Swapping side chains on a nanobody against an archaeal nucleotidyl transferase domain

Our target is a polymerase nucleotidyl transferase domain-containing protein from Archaea.

Target sequence: MEKRIRSSGRCFKLTDIHFKKPLTSDPIKDIIKELKSGLEKKYGSQLKSILLFGSYARGEETEDSDIDIAVILEDFDHACTEIERTGDIVSSLSLKFDTLISLVPIKEKDWLERKTTLISNIKRDGVVG

Starting nanobody, numbered sequentially along its chain: QVQLVESGGGLVQAGGSLRLSCAASGRTDEIRMMGWFRQAPGKEREFVAAIRWFGGNTYYADSVKGRFTISRDNAKNTVYLQMNSLKPEDTAVYYCAAALQVRFDYDDEKYYAYWGQGTQVTVSS

Structure prediction before any mutation:
Amino acid sequence: MEKRIRSSGRCFKLTDIHFKKPLTSDPIKDIIKELKSGLEKKYGSQLKSILLFGSYARGEETEDSDIDIAVILEDFDHACTEIERTGDIVSSLSLKFDTLISLVPIKEKDWLERKTTLISNIKRDGVVG
Amino acid sequence: QVQLVESGGGLVQAGGSLRLSCAASGRTDEIRMMGWFRQAPGKEREFVAAIRWFGGNTYYADSVKGRFTISRDNAKNTVYLQMNSLKPEDTAVYYCAAALQVRFDYDDEKYYAYWGQGTQVTVSS
């Protein structure tokens, strides 16, 4: 059943709300490979590692789950600046694979030295790309 | 430190079954992934199967899918490889390995930090 919504004088089709199927491990591996390649081009040696974490890393994903990626960078001033800087890569991959990708920048020093709940969980459950 | 000890190897006729065990001891709380590799005479060591220590996801080489099953018993810190429908080409020394991180390149032996001594599996025609 399709519904149409008008926006800015144009009609859009809405499909019925239904859950998205979680990605299989093979498509996730492809996403990680392409994401790493794009980030390497953008950051060079500043990129230290990327890790899948969250529900996809634990096998607990649902239709509403984001693919959560920790991005370990040598350093940065503001996380939202780095999120904006990577937005083109994330949007392109999200469209290509029909999924939601969420990046979390983490400073290498914090990754090595801090025991926040987030960092501890990623070290426990994360999958290194 | 982690120590790994394989057992259960032996001689079996083609079409038969064999079950390998790998018992882990020492600092086992740091294990994240366990795997089986094998090396036939004159060949490079190759990936067979792996299992996440937590969550239980399993991975197999194409050559063994549908015939081999990896499983674990975390209470005993032990991983098993059930090998069914064995073929002469499965003849090899089978090695248990442990990794301290889960990685997407789970079939690359360089990321496994600890290794057992190996157990011989011989499949006669």
């Amino acid at each position: 059943m399709e519904k149409r919504i008008r926006s800015s004088g144009r009609c859009f089709k809405l499909t019925d709300i239904h859950f998205k199927k979680p990605l299989t491990s093979d498509p996730i591996k492809d996403i990680i490979k392409e994401l790493k390649s794009g980030l390497e081009k953008k950051y060079g040696s500043q990129l230290k590692s990327i890790l899948l974490f969250g529900s996809y890393a634990r096998g607990e994903e649902t239709e509403d789950s984001d693919i959560d990626i920790a991005v370990i960078l040598e350093d940065f001033d503001h996380a939202c600046t780095e999120i904006e800087r990577t937005g083109d890569i994330v949007s392109s991959l999200s469209l290509k694979f029909d999924t939601l990708i969420s990046l979390v920048p983490i400073k290498e020093k914090d990754w090595l030295e801090r025991k926040t709940t987030l960092i501890s969980n990623i070290k426990r459950d994360g999958v290194v790309g | 430190q982690v120590q790994l000890v394989e057992s259960g190897g032996g001689l079996v006729q083609a079409g038969g079954s064999l079950r390998l065990s790998c018992a882990a001891s020492g600092r086992t709380d740091e294990i994240r992934m366990m795997g089986w590799f094998r090396q036939a005479p004159g060949k490079e060591r190759e990936f067979v199967a792996a299992i996440r220590w937590f969550g239980g996801n399993t991975y197999y080489a194409d050559s063994v899918k549908g015939r081999f099953t990896i499983s674990r018993d975390n209470a005993k810190n032990t991983v098993y490889l059930q090998m069914n429908s064995l073929k002469p080409e499965d003849t090899a020394v089978y090695y248990c390995a442990a990794a301290l991180q889960v990685r997407f390149d789970y079939d690359d032996e360089k990321y496994y930090a600890y290794w057992g001594q190996g157990t011989q599996v011989t499949v006669s025609s």

Every structure and binding outcome here is computed, and none is measured.

1. We begin with F54Y+N57I in the nanobody's CDR2, plus Q101E in CDR3. The starting design cannot be placed reliably, so the old residues have no known partners. Computed binding goes up, and this variant becomes the baseline. I57 rests against target R58 and E101 against target V128, while Y54 finds no consistent partner. The new contacts may help settle the loops, but we cannot credit any single swap.

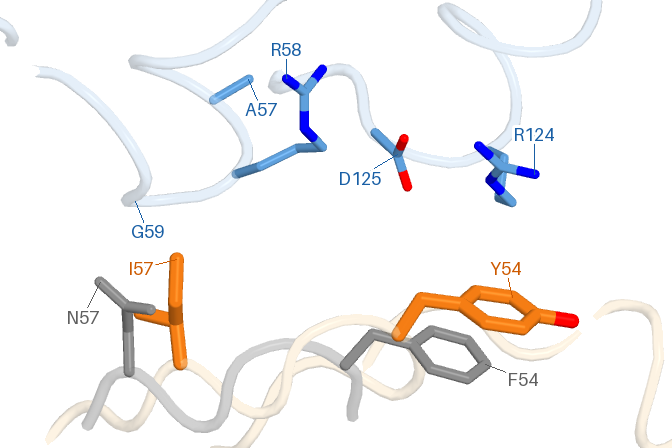
N57I and F54Y with target A57, R58, G59, R124 and D125, with old side chains in gray, new ones in orange and target residues in blue. The close-ups each come from a single predicted structure, whose polar contacts are dashed; the description keeps to bonds found in a majority of the models.

2. Next comes D29F+R103Y. Nanobody D29, in CDR1, has no regular contact, and R103, in CDR3, lies against target V128. Computed binding holds level, so the baseline stays. F29 also lacks a partner, and Y103 takes over the V128 contact. An arginine's hydrocarbon stem and a tyrosine's ring can apparently both cover that valine.

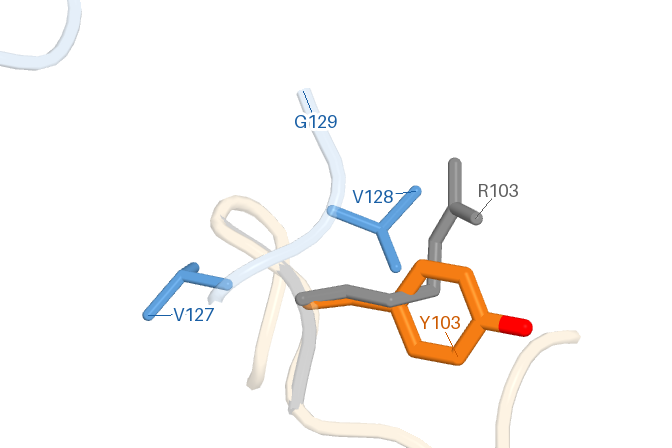
R103Y with target V127, V128 and G129.

3. Now take R32Q+R52W+F104Y. Nanobody R32, in CDR1, grazes target K123, and R52, in CDR2, hydrogen-bonds to the backbone of target A57. F104, in CDR3, sits in a largely nonpolar patch of target I28, K29, I32, L52, V127 and G129, and forms a backbone hydrogen bond with V128. Computed binding goes down sharply, and we discard the variant. The nanobody no longer has a dependable placement. Losing the arginine's bond or pushing a hydroxyl into the patch could each be costly, but we cannot separate the swaps.

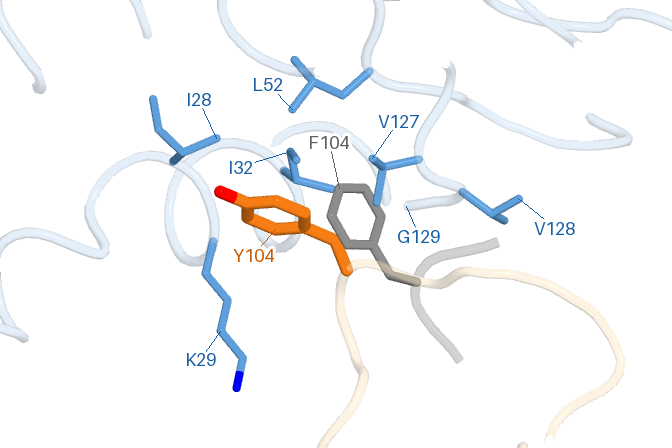
F104Y with target I28, K29, I32, L52, V127, V128 and G129.

4. Here is a single CDR3 swap, V102W. The valine touches target V127 and pairs backbone to backbone with target V128, in the loop ending the target chain. Computed binding goes down steeply, so valine stays. No trustworthy pose remains. Tryptophan is probably too bulky where two backbones must come this close.

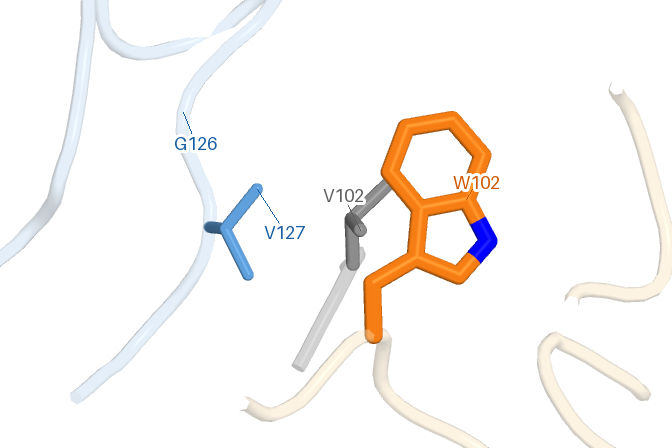
V102W with target G126 and V127.

5. We turn to G55V in CDR2, where the glycine has no lasting contact. Computed binding goes up by a wide margin, giving us a new baseline. V55 leans on target R58, while nanobody I57 loses most of its contact with that residue. Valine likely offers a nonpolar surface to the arginine's long stem, and it may also stiffen the loop.

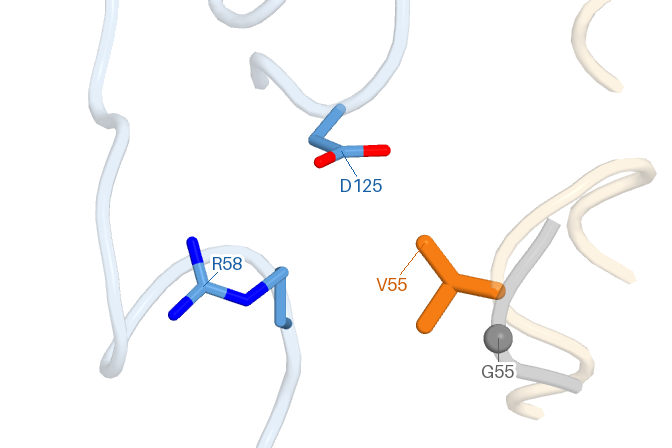
G55V with target R58 and D125.

6. This variant is I57A+R103F+F104I. Nanobody I57 brushes target A57, R58 and G59. R103 touches target V128 and sits near the like charge of target K36, while F104 fills its patch. Computed binding goes down, and we keep the baseline. The new alanine has no stable partner, F103 retains V128, and I104 bonds to the V128 backbone but misses target I28 and L52. Nanobody D105 and D107 gain salt bridges to target K33 and K29, and Y106 gains a hydrogen bond to target D26. However, nanobody R32 loses a bond to the target's K123 backbone, and Y54 loses a contact with target R124. The pose seems to shift, with the losses outweighing the gains.

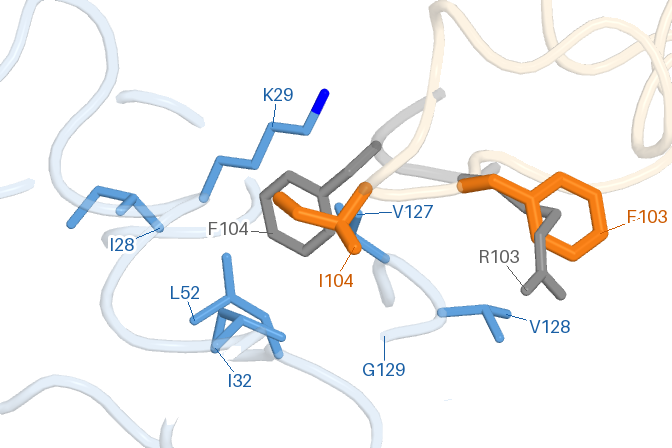
F104I and R103F with target I28, K29, I32, L52, V127, V128 and G129.

7. Consider Y54F+V102L. In the baseline, Y54 lies against target R124, and V102 holds target V127 and the V128 backbone. With this pair, computed binding goes down, and neither swap is kept. F54 still meets R124, and L102 keeps valine's contacts while reaching target D125 and G126. The contacts do not explain the drop, though leucine may crowd the site or the tyrosine hydroxyl may matter.

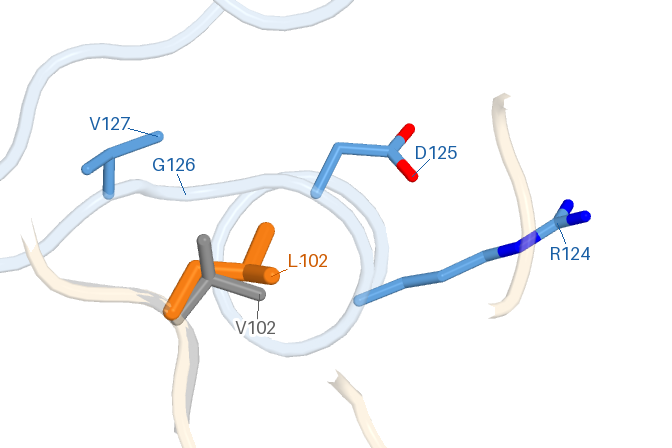
V102L with target R124, D125, G126 and V127.

8. Next is Y54P+V55L+V102Y, replacing the residues that meet target R124, R58 and V127, respectively. Computed binding goes far down, and the baseline stands. The model cannot settle on a placement. A large ring at 102 recalls the tryptophan result, but proline could also distort CDR2, and leucine's effect at 55 is unknown.

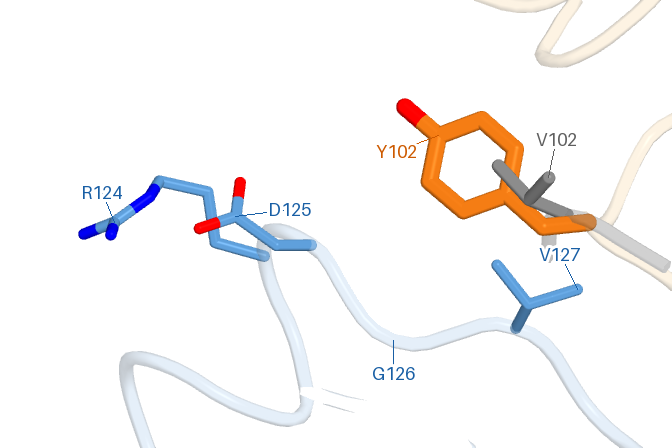
V102Y with target R124, D125, G126 and V127.

9. Now we try R32Q+V55Y+F104S. Nanobody R32 bonds to the target's K123 backbone and touches R124, V55 meets target R58, and F104 occupies its patch. Computed binding is about unchanged, and we carry none of these forward. Q32 loses its partners, while Y55 touches target R58 and D125 and hydrogen-bonds to the latter. S104 gives up most of the patch but touches target I32 and hydrogen-bonds to the V128 backbone. Elsewhere, nanobody D62 and R103 gain bonds to target S25 and G129, while D105 loses its salt bridge to target K29, and Y54 and E101 lose contacts. New polar bonds may offset the lost packing, so the ring at 104 appears dispensable in this combination.

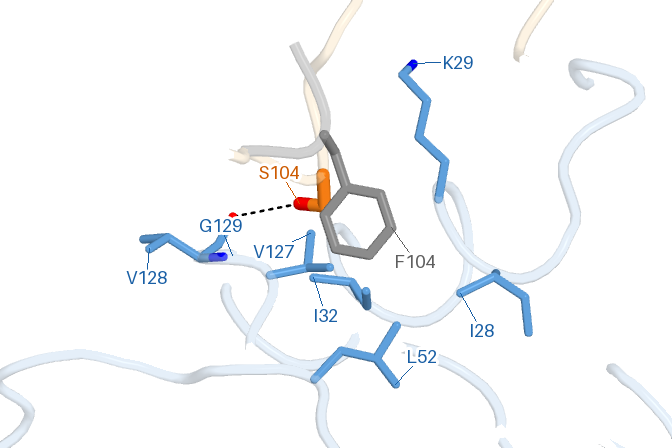
F104S with target I28, K29, I32, L52, V127, V128 and G129.

10. D107Y replaces a CDR3 aspartate that has no consistent target partner. We see no real change in computed binding, so the baseline remains. Y107 only skims target K29. This position probably lies too far toward the edge for either charge or ring to matter much.

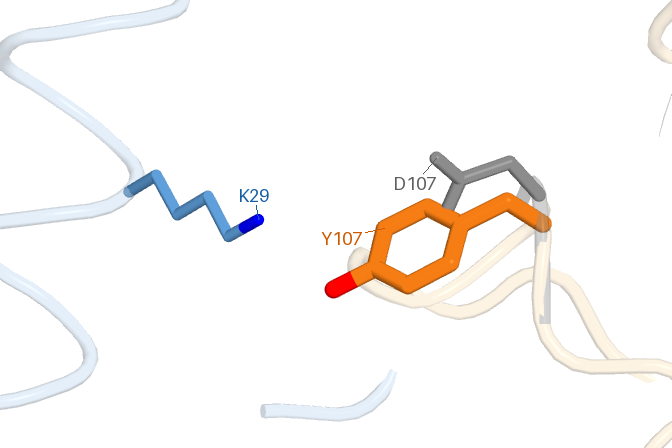
D107Y with target K29.

11. With R32Y, we replace the nanobody arginine that bonds to the target's K123 backbone and rests on R124. Computed binding goes down, and the swap is dropped. Y32 touches both residues but makes no hydrogen bond. A rigid ring may fit this helical spot poorly, with nothing to make up for the lost bond.

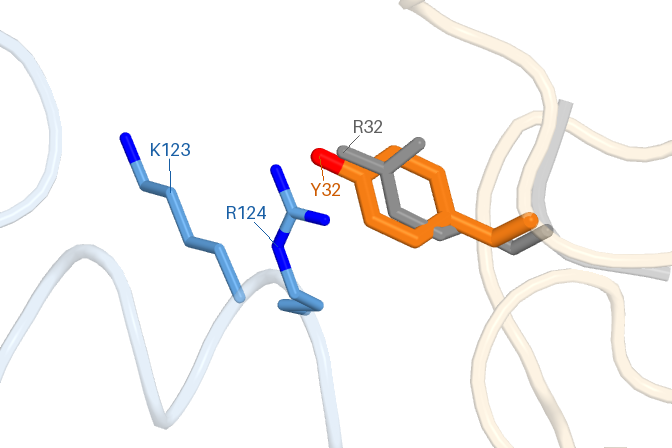
R32Y with target K123 and R124.

12. We return to the valine against target V127 and the V128 backbone, this time with V102F. Down goes computed binding, by a large amount, and we retain valine. F102 preserves both interactions, but nanobody F104 loses its packing against target V128 and G129. The ring seems to disturb the neighboring fit, consistent with the other enlargements at 102.

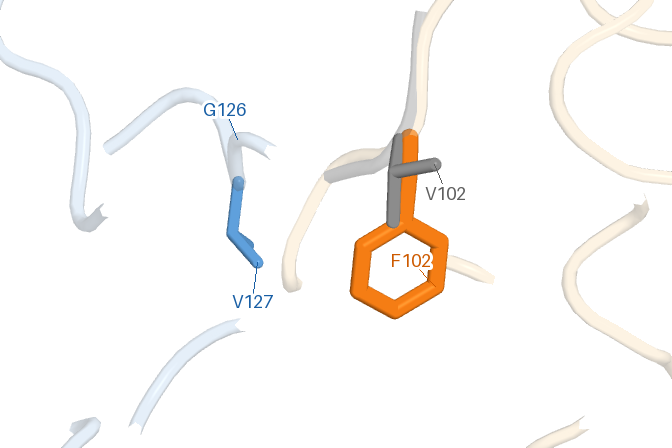
V102F with target G126 and V127.

13. Our next variant is M33L+R103Y. Nanobody M33, in CDR1, has no steady partner, and R103 touches target V128 near the positive K36. Computed binding goes up, and both swaps enter the baseline. L33 stays out of regular contact, Y103 covers V128, and nanobody I57 again rests on target R58. Tyrosine may relieve charge repulsion, and leucine may support the loops indirectly. Since R103Y brought no gain alongside D29F on an earlier baseline, we cannot credit it alone.

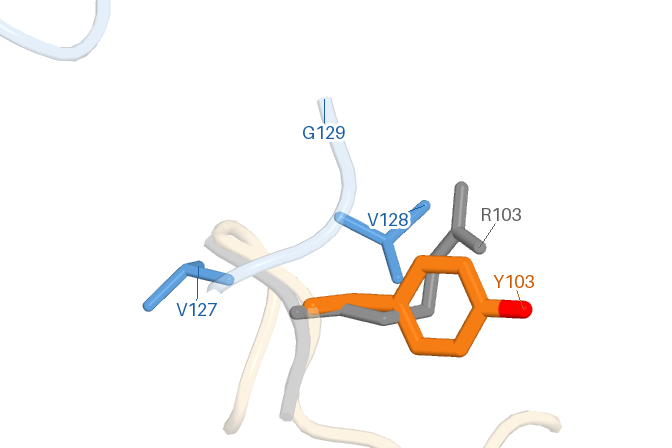
R103Y with target V127, V128 and G129.

14. Now comes R32V+G56D+D107Y. Nanobody R32 still engages target K123 and R124, while G56, in CDR2, and D107 have no regular partners. Computed binding goes up, making this the baseline. V32 just brushes K123 and R124, and neither D56 nor Y107 forms a lasting contact, so new contacts do not explain the gain. Perhaps removing a positive charge beside two positive target residues pays for the lost hydrogen bond, provided the replacement is compact. D107Y was neutral alone, which points tentatively to the other swaps.

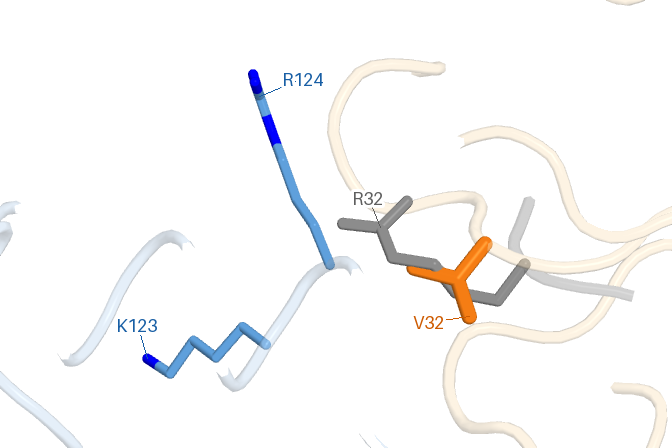
R32V with target K123 and R124.

15. Take F104L, where the ring contacts target I28, K29, I32, L52, V127 and G129. Computed binding stays about where it is, and we keep phenylalanine. L104 retains K29, I32 and V127 and bonds to the V128 backbone, while nanobody D105 loses its salt bridge to target K29. A smaller nonpolar side chain with that backbone bond seems to serve about as well.

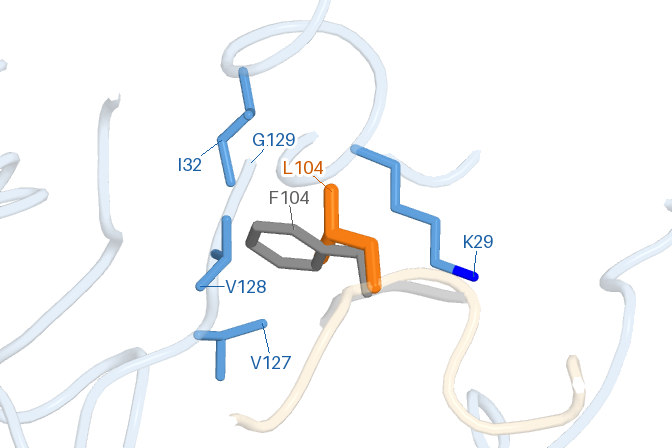
F104L, with the old binder laid onto the new pose, and target K29, I32, V127, V128 and G129.

The best design overall is variant 14, carrying R32V+M33L+F54Y+G55V+G56D+N57I+Q101E+R103Y+D107Y. Its computed binding is far above that of the start, and its interface is predicted with confidence.

Final nanobody: QVQLVESGGGLVQAGGSLRLSCAASGRTDEIVLMGWFRQAPGKEREFVAAIRWYVDITYYADSVKGRFTISRDNAKNTVYLQMNSLKPEDTAVYYCAAALEVYFDYYDEKYYAYWGQGTQVTVSS

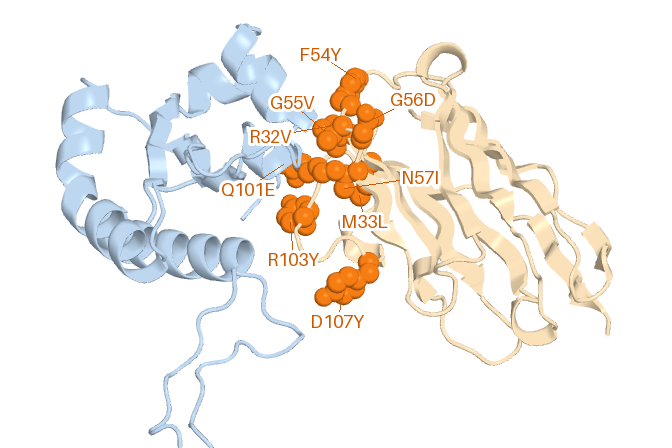
The final complex, with the target in pale blue, the nanobody in pale orange and side chains that differ from the start as orange spheres.

So what does this target want? The predictions favor a CDR3 laid along the target's terminal loop. A compact valine at 102 touches target V127 and pairs with the V128 backbone, while E101 and Y103 cover V128. At 104, phenylalanine or leucine suits the patch around target I32 and V127, though serine is tolerated in one combination. Beside it, the negative D105 can pair with target K29.

In CDR2, the predictions favor a side chain at 55 that can rest on target R58 and D125, with valine giving the clearest single gain. Nonpolar I57 also covers R58, the Y54 ring meets target R124, and R52 donates hydrogen bonds to the backbone of target A57 and D125. These three are sensible to keep, though none is tested alone.

Above all, the predictions argue against bulky rings at nanobody position 102. They also disfavor tyrosine at 32 and, more tentatively, positive charges at 32 and 103, which face positive target residues.